The target is beta-hydroxyacyl-ACP dehydratase from the Telluria group.

Target sequence: MSERAVTLPGEALHFAPGAPYYDGHFEGNPITPAIAQIGACLARLAPYAADLGRSARPLAARFYAVIAPGDTIFLTWKLGQDGAVEAALYRSEQLCSRITFELADAGGGL

Starting minibinder sequence: NELEIDFEKMFKHLKAYIKTQRKNEKMVENLLDIIIFFVKQVKKNKEDLKPYKKELKKVTKEYEKSDDKEIRKLVKEALELLDQ

Predicted starting complex, target first:
Amino acid sequence: MSERAVTLPGEALHFAPGAPYYDGHFEGNPITPAIAQIGACLARLAPYAADLGRSARPLAARFYAVIAPGDTIFLTWKLGQDGAVEAALYRSEQLCSRITFELADAGGGL
Amino acid sequence: NELEIDFEKMFKHLKAYIKTQRKNEKMVENLLDIIIFFVKQVKKNKEDLKPYKKELKKVTKEYEKSDDKEIRKLVKEALELLDQ
């Protein structure tokens, strides 16, 4: 079992102002939806989980500050001992959200 | 501190997300996982699932006959949660 200190490096995320999930439902104060944040994190975590023979599934999300379209968001990761993975989304030094995922067995596939 | 979740607003956004992802076969697993997550959060927070149930079942059932075994597993899980 490789114990590569599995580093999911932090990276910048941008939630584009013209993205479809802002379409027609925000009246001048657009807010990046929780669903979009979870989806963005999943898109980055899923390949990593697949390399381990696992699938990533969201477990919980907590939101502390609103993310507006166009904000520069820095995504960071923390790996737990029980197969949990936590994404934290920051605007500068402000924590905006934390989303917890589990890495579940993908049914024994290679 | 922590912002409260407005499940009606979250559901509105989930519908928009579904609409954008329904044609993307690579994203169907993620989409179903997000539906399952939403249903679990509504239940965990002791909120009423009734306003969301019919539409989420309809969307989930579109994938019942997928050739992908993992997608069929997720469909089964989602429908079981929605029927509780």
């Amino acid at each position: 079992m490789s114990e590569r200190a599995v580093t999911l490096p932090g990276e910048a995320l941008h939630f584009a102002p013209g993205a479809p999930y802002y379409d027609g439902h925000f009246e001048g104060n657009p807010i990046t939806p929780a669903i979009a944040q979870i989806g963005a994190c999943l898109a980055r975590l899923a390949p990593y989980a697949a390399d381990l023979g696992r699938s990533a599934r969201p477990l919980a999300a907590r939101f502390y500050a609103v993310i507006a379209p166009g904000d520069t968001i820095f995504l960071t990761w923390k790996l737990g001992q029980d197969g949990a993975v936590e994404a934290a989304l920051y605007r500068s030094e402000q924590l905006c959200s934390r989303i917890t995922f589990e890495l579940a067995d993908a049914g024994g596939g290679l | 501190n922590e912002l409260e979740i407005d499940f009606e607003k979250m559901f509105k956004h989930l519908k928009a997300y579904i609409k954008t992802q329904r044609k993307n076969e690579k994203m169907v697993e993620n989409l179903l996982d997000i539906i399952i997550f939403f249903v679990k959060q509504v239940k965990k927070n002791k909120e009423d699932l009734k306003p969301y149930k019919k539409e989420l079942k309809k969307v989930t059932k579109e994938y019942e006959k997928s050739d992908d075994k993992e997608i069929r597993k997720l469909v089964k899980e989602a429908l079981e949660l929605l029927d509780q």

All structures and binding effects described here are computed, not measured.

The first mutant changes the binder's Y to H at position 17 and E to P at position 70, and computed binding goes down relative to the starting design, which remains the baseline. Y17, in helix 1, rests against target I35, while E70, in helix 4, only grazes target A106. The mutant cannot be placed reliably on the target. Histidine offers less nonpolar surface and proline can disrupt a helix, so either edit could be responsible.

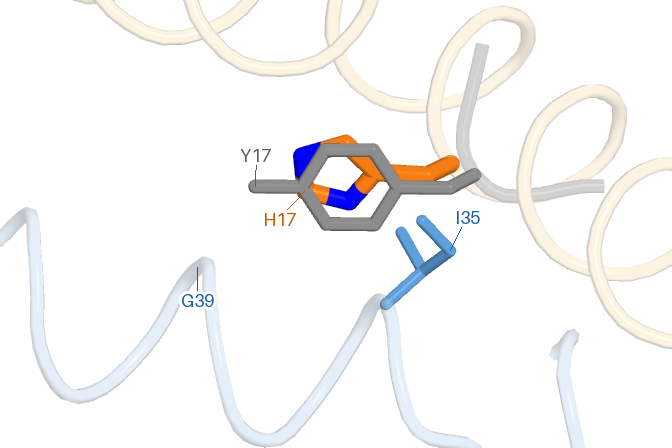
Y to H at position 17 near target I35 and G39, with the old side chain gray, the new one orange and target residues blue. Each close-up shows one of several predicted models, with close polar atoms joined by dashes; the discussion ignores those that don't recur across predictions.

Changing N to G at position 1 and E to H at position 77 is predicted to be harmful. Binder N1 only brushes target Y64, but E77 forms a salt bridge from helix 4 to target R57. A mostly neutral histidine would probably give up that attraction, although no dependable bound structure emerges and the glycine may also contribute.

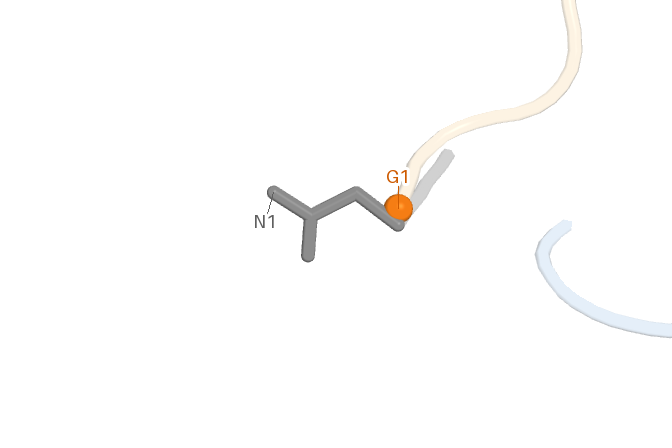
N to G at position 1, with no target residue close enough to be drawn.

A single edit, N to Y at position 1, is disfavored by the calculation. The binder's placement becomes uncertain, which the faint original contact with target Y64 does not explain.

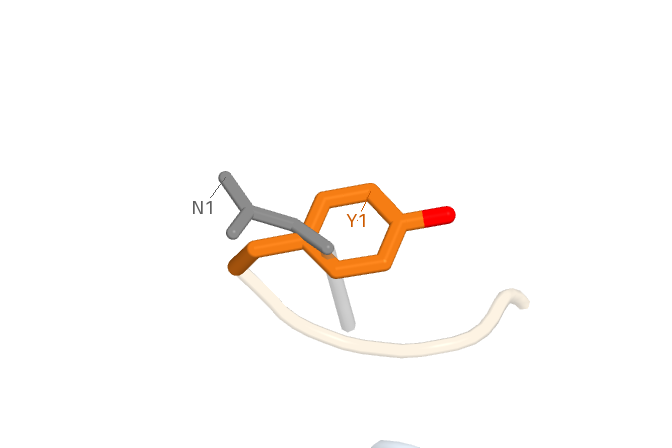
N to Y at position 1, with no target residue within drawing range.

With F to M at position 37 and E to N at position 70, the modelled interaction gets much weaker. Binder F37 projects from helix 2 into a nonpolar patch formed by target I38, P58, L59 and A60, whereas E70 is peripheral. Trading a rigid ring for a flexible chain is the likelier cause, but the edits are not separated and the mutant has no convincing bound arrangement.

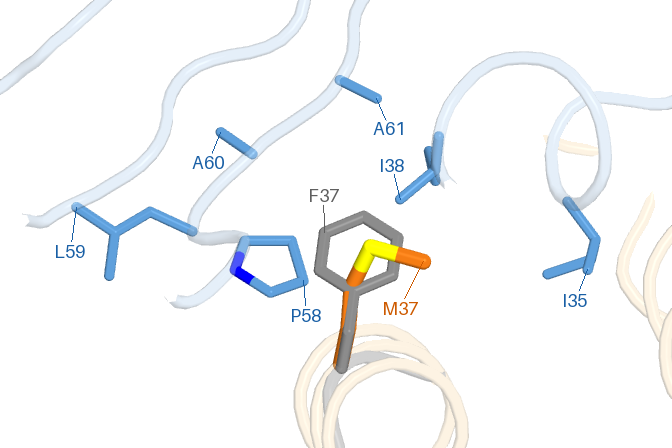
F to M at position 37, overlaid on the baseline pose near target I38, P58, L59 and A60.

The pairing of E to S at position 2 with I to Y at position 34 is computed to be strongly unfavorable. In the baseline, E2 lies against target R62 and Y64, and I34 in helix 2 meets target I35 and L42. Serine may be too short to keep the former contacts, and tyrosine too bulky or polar for the latter. Without a reliable model of the complex, both explanations remain open.

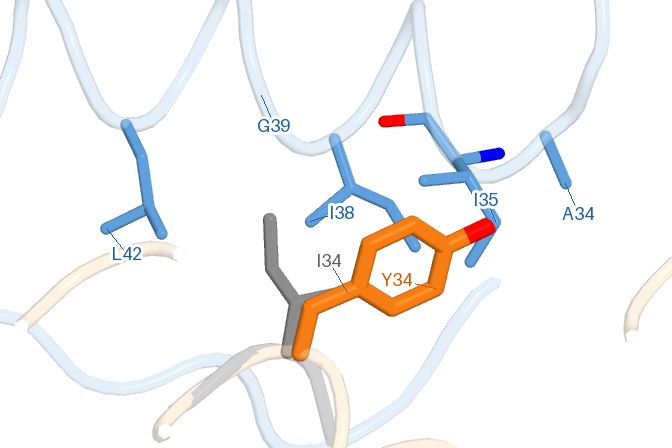
I to Y at position 34, overlaid on the baseline pose near target I35, I38, G39 and L42.

Shortening I to V at position 36 is predicted to be harmless, with computed binding about the same. Either side chain on helix 2 only skims target R57. Binder E70 gains a hydrogen bond to the backbone of target G107 without evident benefit, and the edit is not kept.

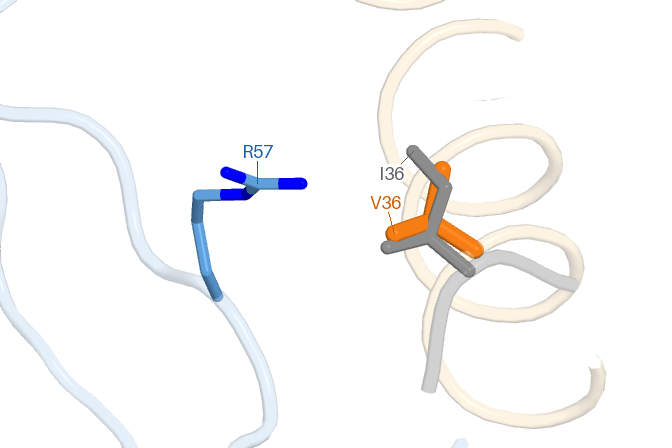
I to V at position 36 beside target R57.

Computed binding goes up with I to M at position 34. The side chain keeps its contact with target I35 and exchanges target L42 for I38. Methionine is nonpolar and unbranched, which may let it follow this face of the target helix better than isoleucine or a rigid tyrosine ring. This mutant becomes the baseline.

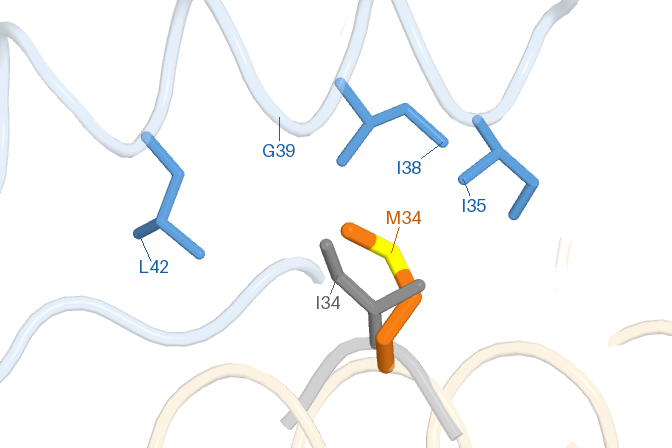
I to M at position 34 among target I35, I38, G39 and L42.

Together, L to I at position 3 and A to I at position 16 are strongly favored by the calculation. Binder I3 does what the leucine did, lying along target F63, Y64 and A65 and making a backbone-to-backbone hydrogen bond with F63. In helix 1, A16 had no consistent partner, but I16 reaches the rings of target P20 and Y21. The added nonpolar contact is a plausible source of the gain, though neither edit is tested alone. Both are carried forward.

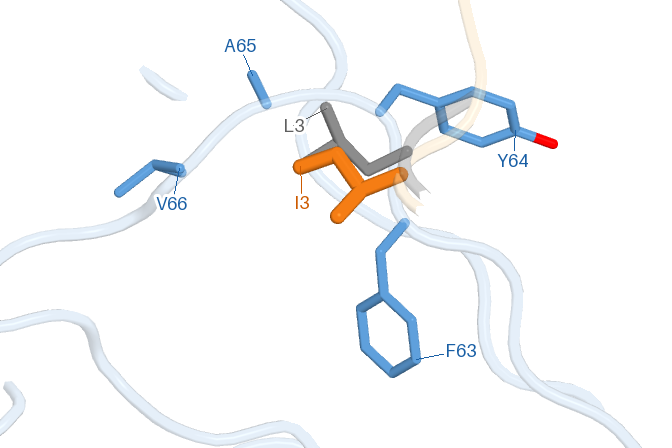
L to I at position 3 alongside target F63, Y64, A65 and V66.

The modelled interaction gets weaker with N to Y at position 1 and E to D at position 2. Binder Y1 hardly reaches target Y64, and D2 only brushes target R62 and F63, where glutamate had rested on R62 and Y64. Neighboring I3 also loses its backbone hydrogen bond to target F63 and its packing against Y64 and A65. The pair appears to loosen the binder's N-terminal loop, and since Y1 was disfavored alone, the shorter acid cannot take all the blame.

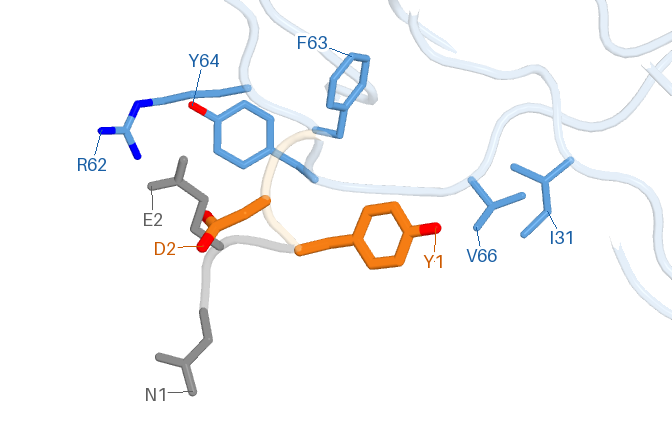
N to Y at position 1 and E to D at position 2 near target R62, F63 and Y64, with the old binder overlaid on the new pose.

An edit of F to Y at position 37 is predicted to be very harmful. The only addition is a hydroxyl group, yet the binder no longer has a well-defined position on the target. The patch of target I38, P58, L59 and A60 probably lacks either the room or a hydrogen-bonding partner for it.

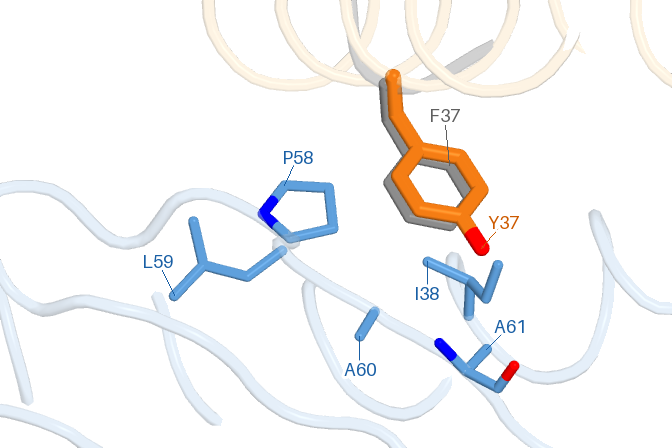
F to Y at position 37 near target I38, P58, L59, A60 and A61.

Computed binding goes down sharply with M to L at position 10 and K to N at position 69. Binder residue 10 still contacts target I35, and residue 69 shifts a glancing contact from target G107 to G109. Nearby, binder H13 loses its packing against target Y21 and gains a hydrogen bond to target H25. Branched leucine might alter how helix 1 sits, but these modest changes do not readily explain so large a drop.

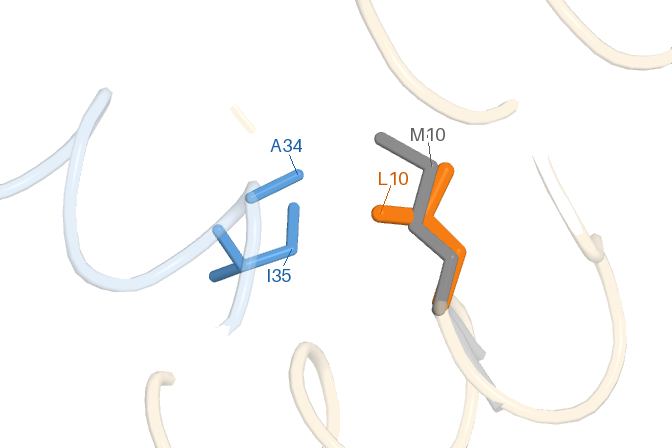
M to L at position 10 beside target A34 and I35.

The combination of N to S at position 1 and D to Q at position 33 is predicted to be helpful. Serine, like asparagine, only grazes target F63 and Y64. On helix 2, Q33 still lies against target R57 but replaces aspartate's salt bridge with a hydrogen bond. Since binder E77 also pairs with that arginine, a neutral partner that sheds water more easily may suit position 33, though the serine could contribute too. Both edits join the baseline.

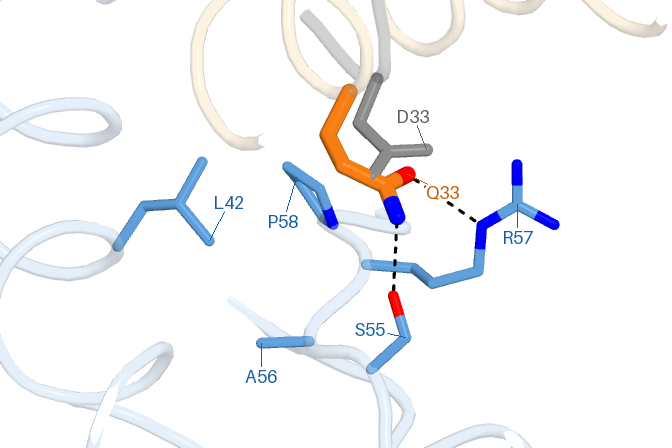
D to Q at position 33 near target L42, S55, A56, R57 and P58.

A mutant with Q to M at position 33 and F to I at position 37 is strongly disfavored by the calculation. It yields no trustworthy complex. Methionine cannot reproduce glutamine's hydrogen bond to target R57, and isoleucine probably covers less of the patch around target P58 than phenylalanine does. Either loss could matter.

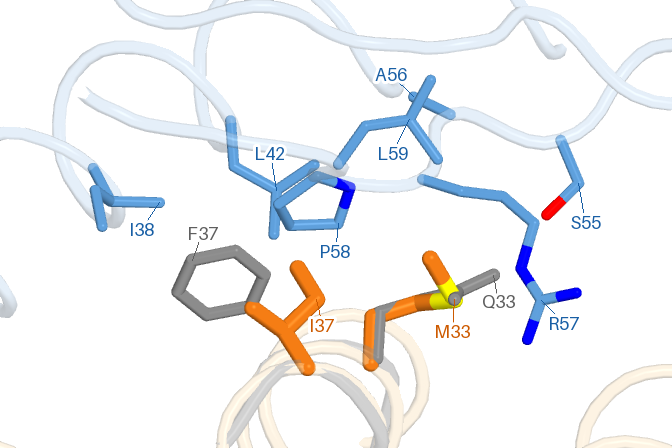
Q to M at position 33 and F to I at position 37, overlaid on the baseline pose near target I38, R57, P58 and L59.

Exchanging K to R at position 53 leaves computed binding essentially unchanged. This helix 3 position keeps its positive charge, and neither side chain makes lasting contact with the target. The baseline retains lysine.

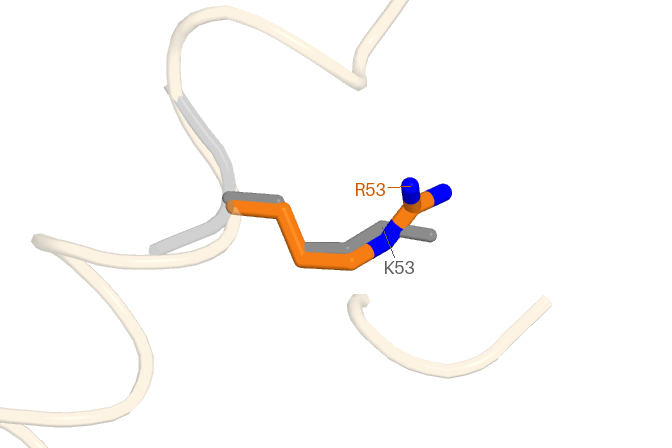
K to R at position 53, with no target residue near enough to show.

The edits E to Q at position 2 and F to A at position 37 are computed to be highly unfavorable together. In the current baseline, E2 forms a salt bridge with target R62, which neutral glutamine cannot do. Alanine removes the ring that covers target I38, P58, L59 and A60. The mutant's binding mode is unresolved, but the outcome matches those of the other mutants that replace F37.

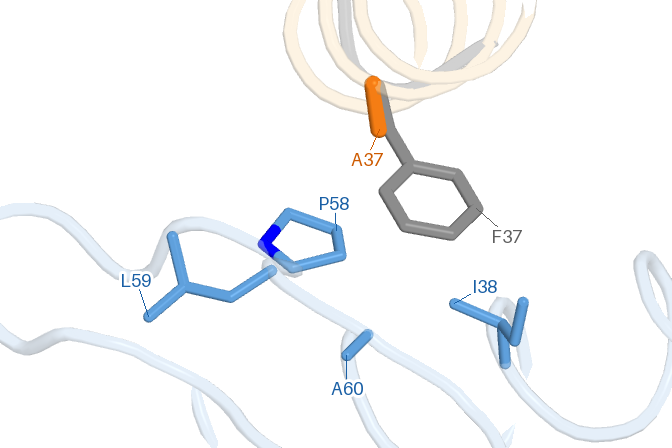
F to A at position 37, overlaid on the baseline pose near target I38, P58, L59 and A60.

When E to Q at position 2 is combined with L to Q at position 14, the modelled interaction gets far weaker. Besides giving up the charge that pairs with target R62, the binder puts a polar amide where L14 in helix 1 touched target I35. No credible bound structure is obtained, and the two possible costs cannot be separated.

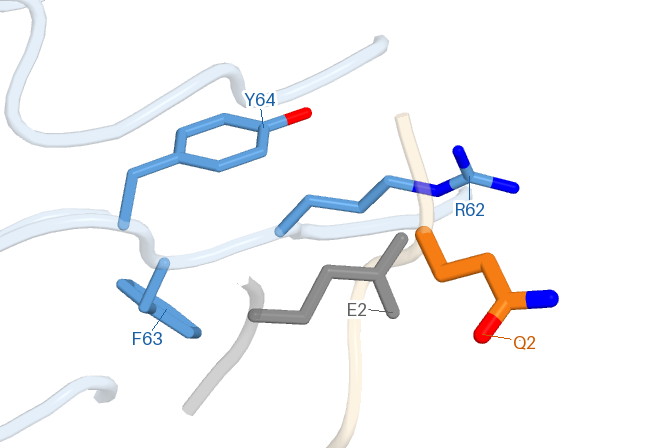
E to Q at position 2, overlaid on the baseline pose near target R62, F63 and Y64.

The best design carries N to S at position 1, L to I at position 3, A to I at position 16, D to Q at position 33 and I to M at position 34. The calculation strongly favors it over the start and models its interface with confidence.

Final sequence: SEIEIDFEKMFKHLKIYIKTQRKNEKMVENLLQMIIFFVKQVKKNKEDLKPYKKELKKVTKEYEKSDDKEIRKLVKEALELLDQ

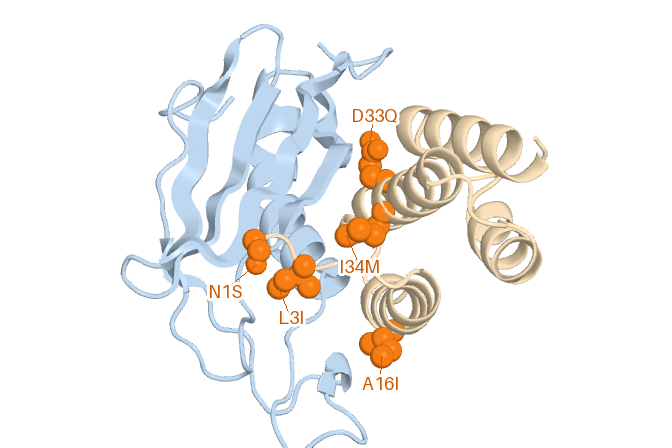
The whole final complex, with the target pale blue, the binder pale orange and side chains that differ from the start as orange spheres.

For this target, the predictions favor a closely fitted nonpolar core with polar partners at its edge. The clearest preference is phenylalanine at binder position 37, against target I38, P58, L59 and A60. Tyrosine alone is strongly disfavored there, as are the double mutants containing methionine, isoleucine or alanine. Flexible methionine is favored at position 34, where it joins binder M10, H13, L14 and Y17 around target I35. Isoleucine at position 16, favored as part of a pair, extends this surface to target P20 and Y21.

At the edges, the favored models hold the binder's N-terminal loop against the target, with the backbone of I3 bonded to target F63 and the acid of E2 paired with target R62. They give target R57 a neutral hydrogen-bonding partner at binder position 33 and an acid at position 77, while binder Q41 bonds to the backbone of target L59. With the caution that most edits come in pairs, the predictions argue against adding polar groups to the core, shortening or neutralizing binder E2, and placing tyrosine at position 1. Conservative swaps at binder positions 36 and 53, which make little or no contact, bring no predicted gain.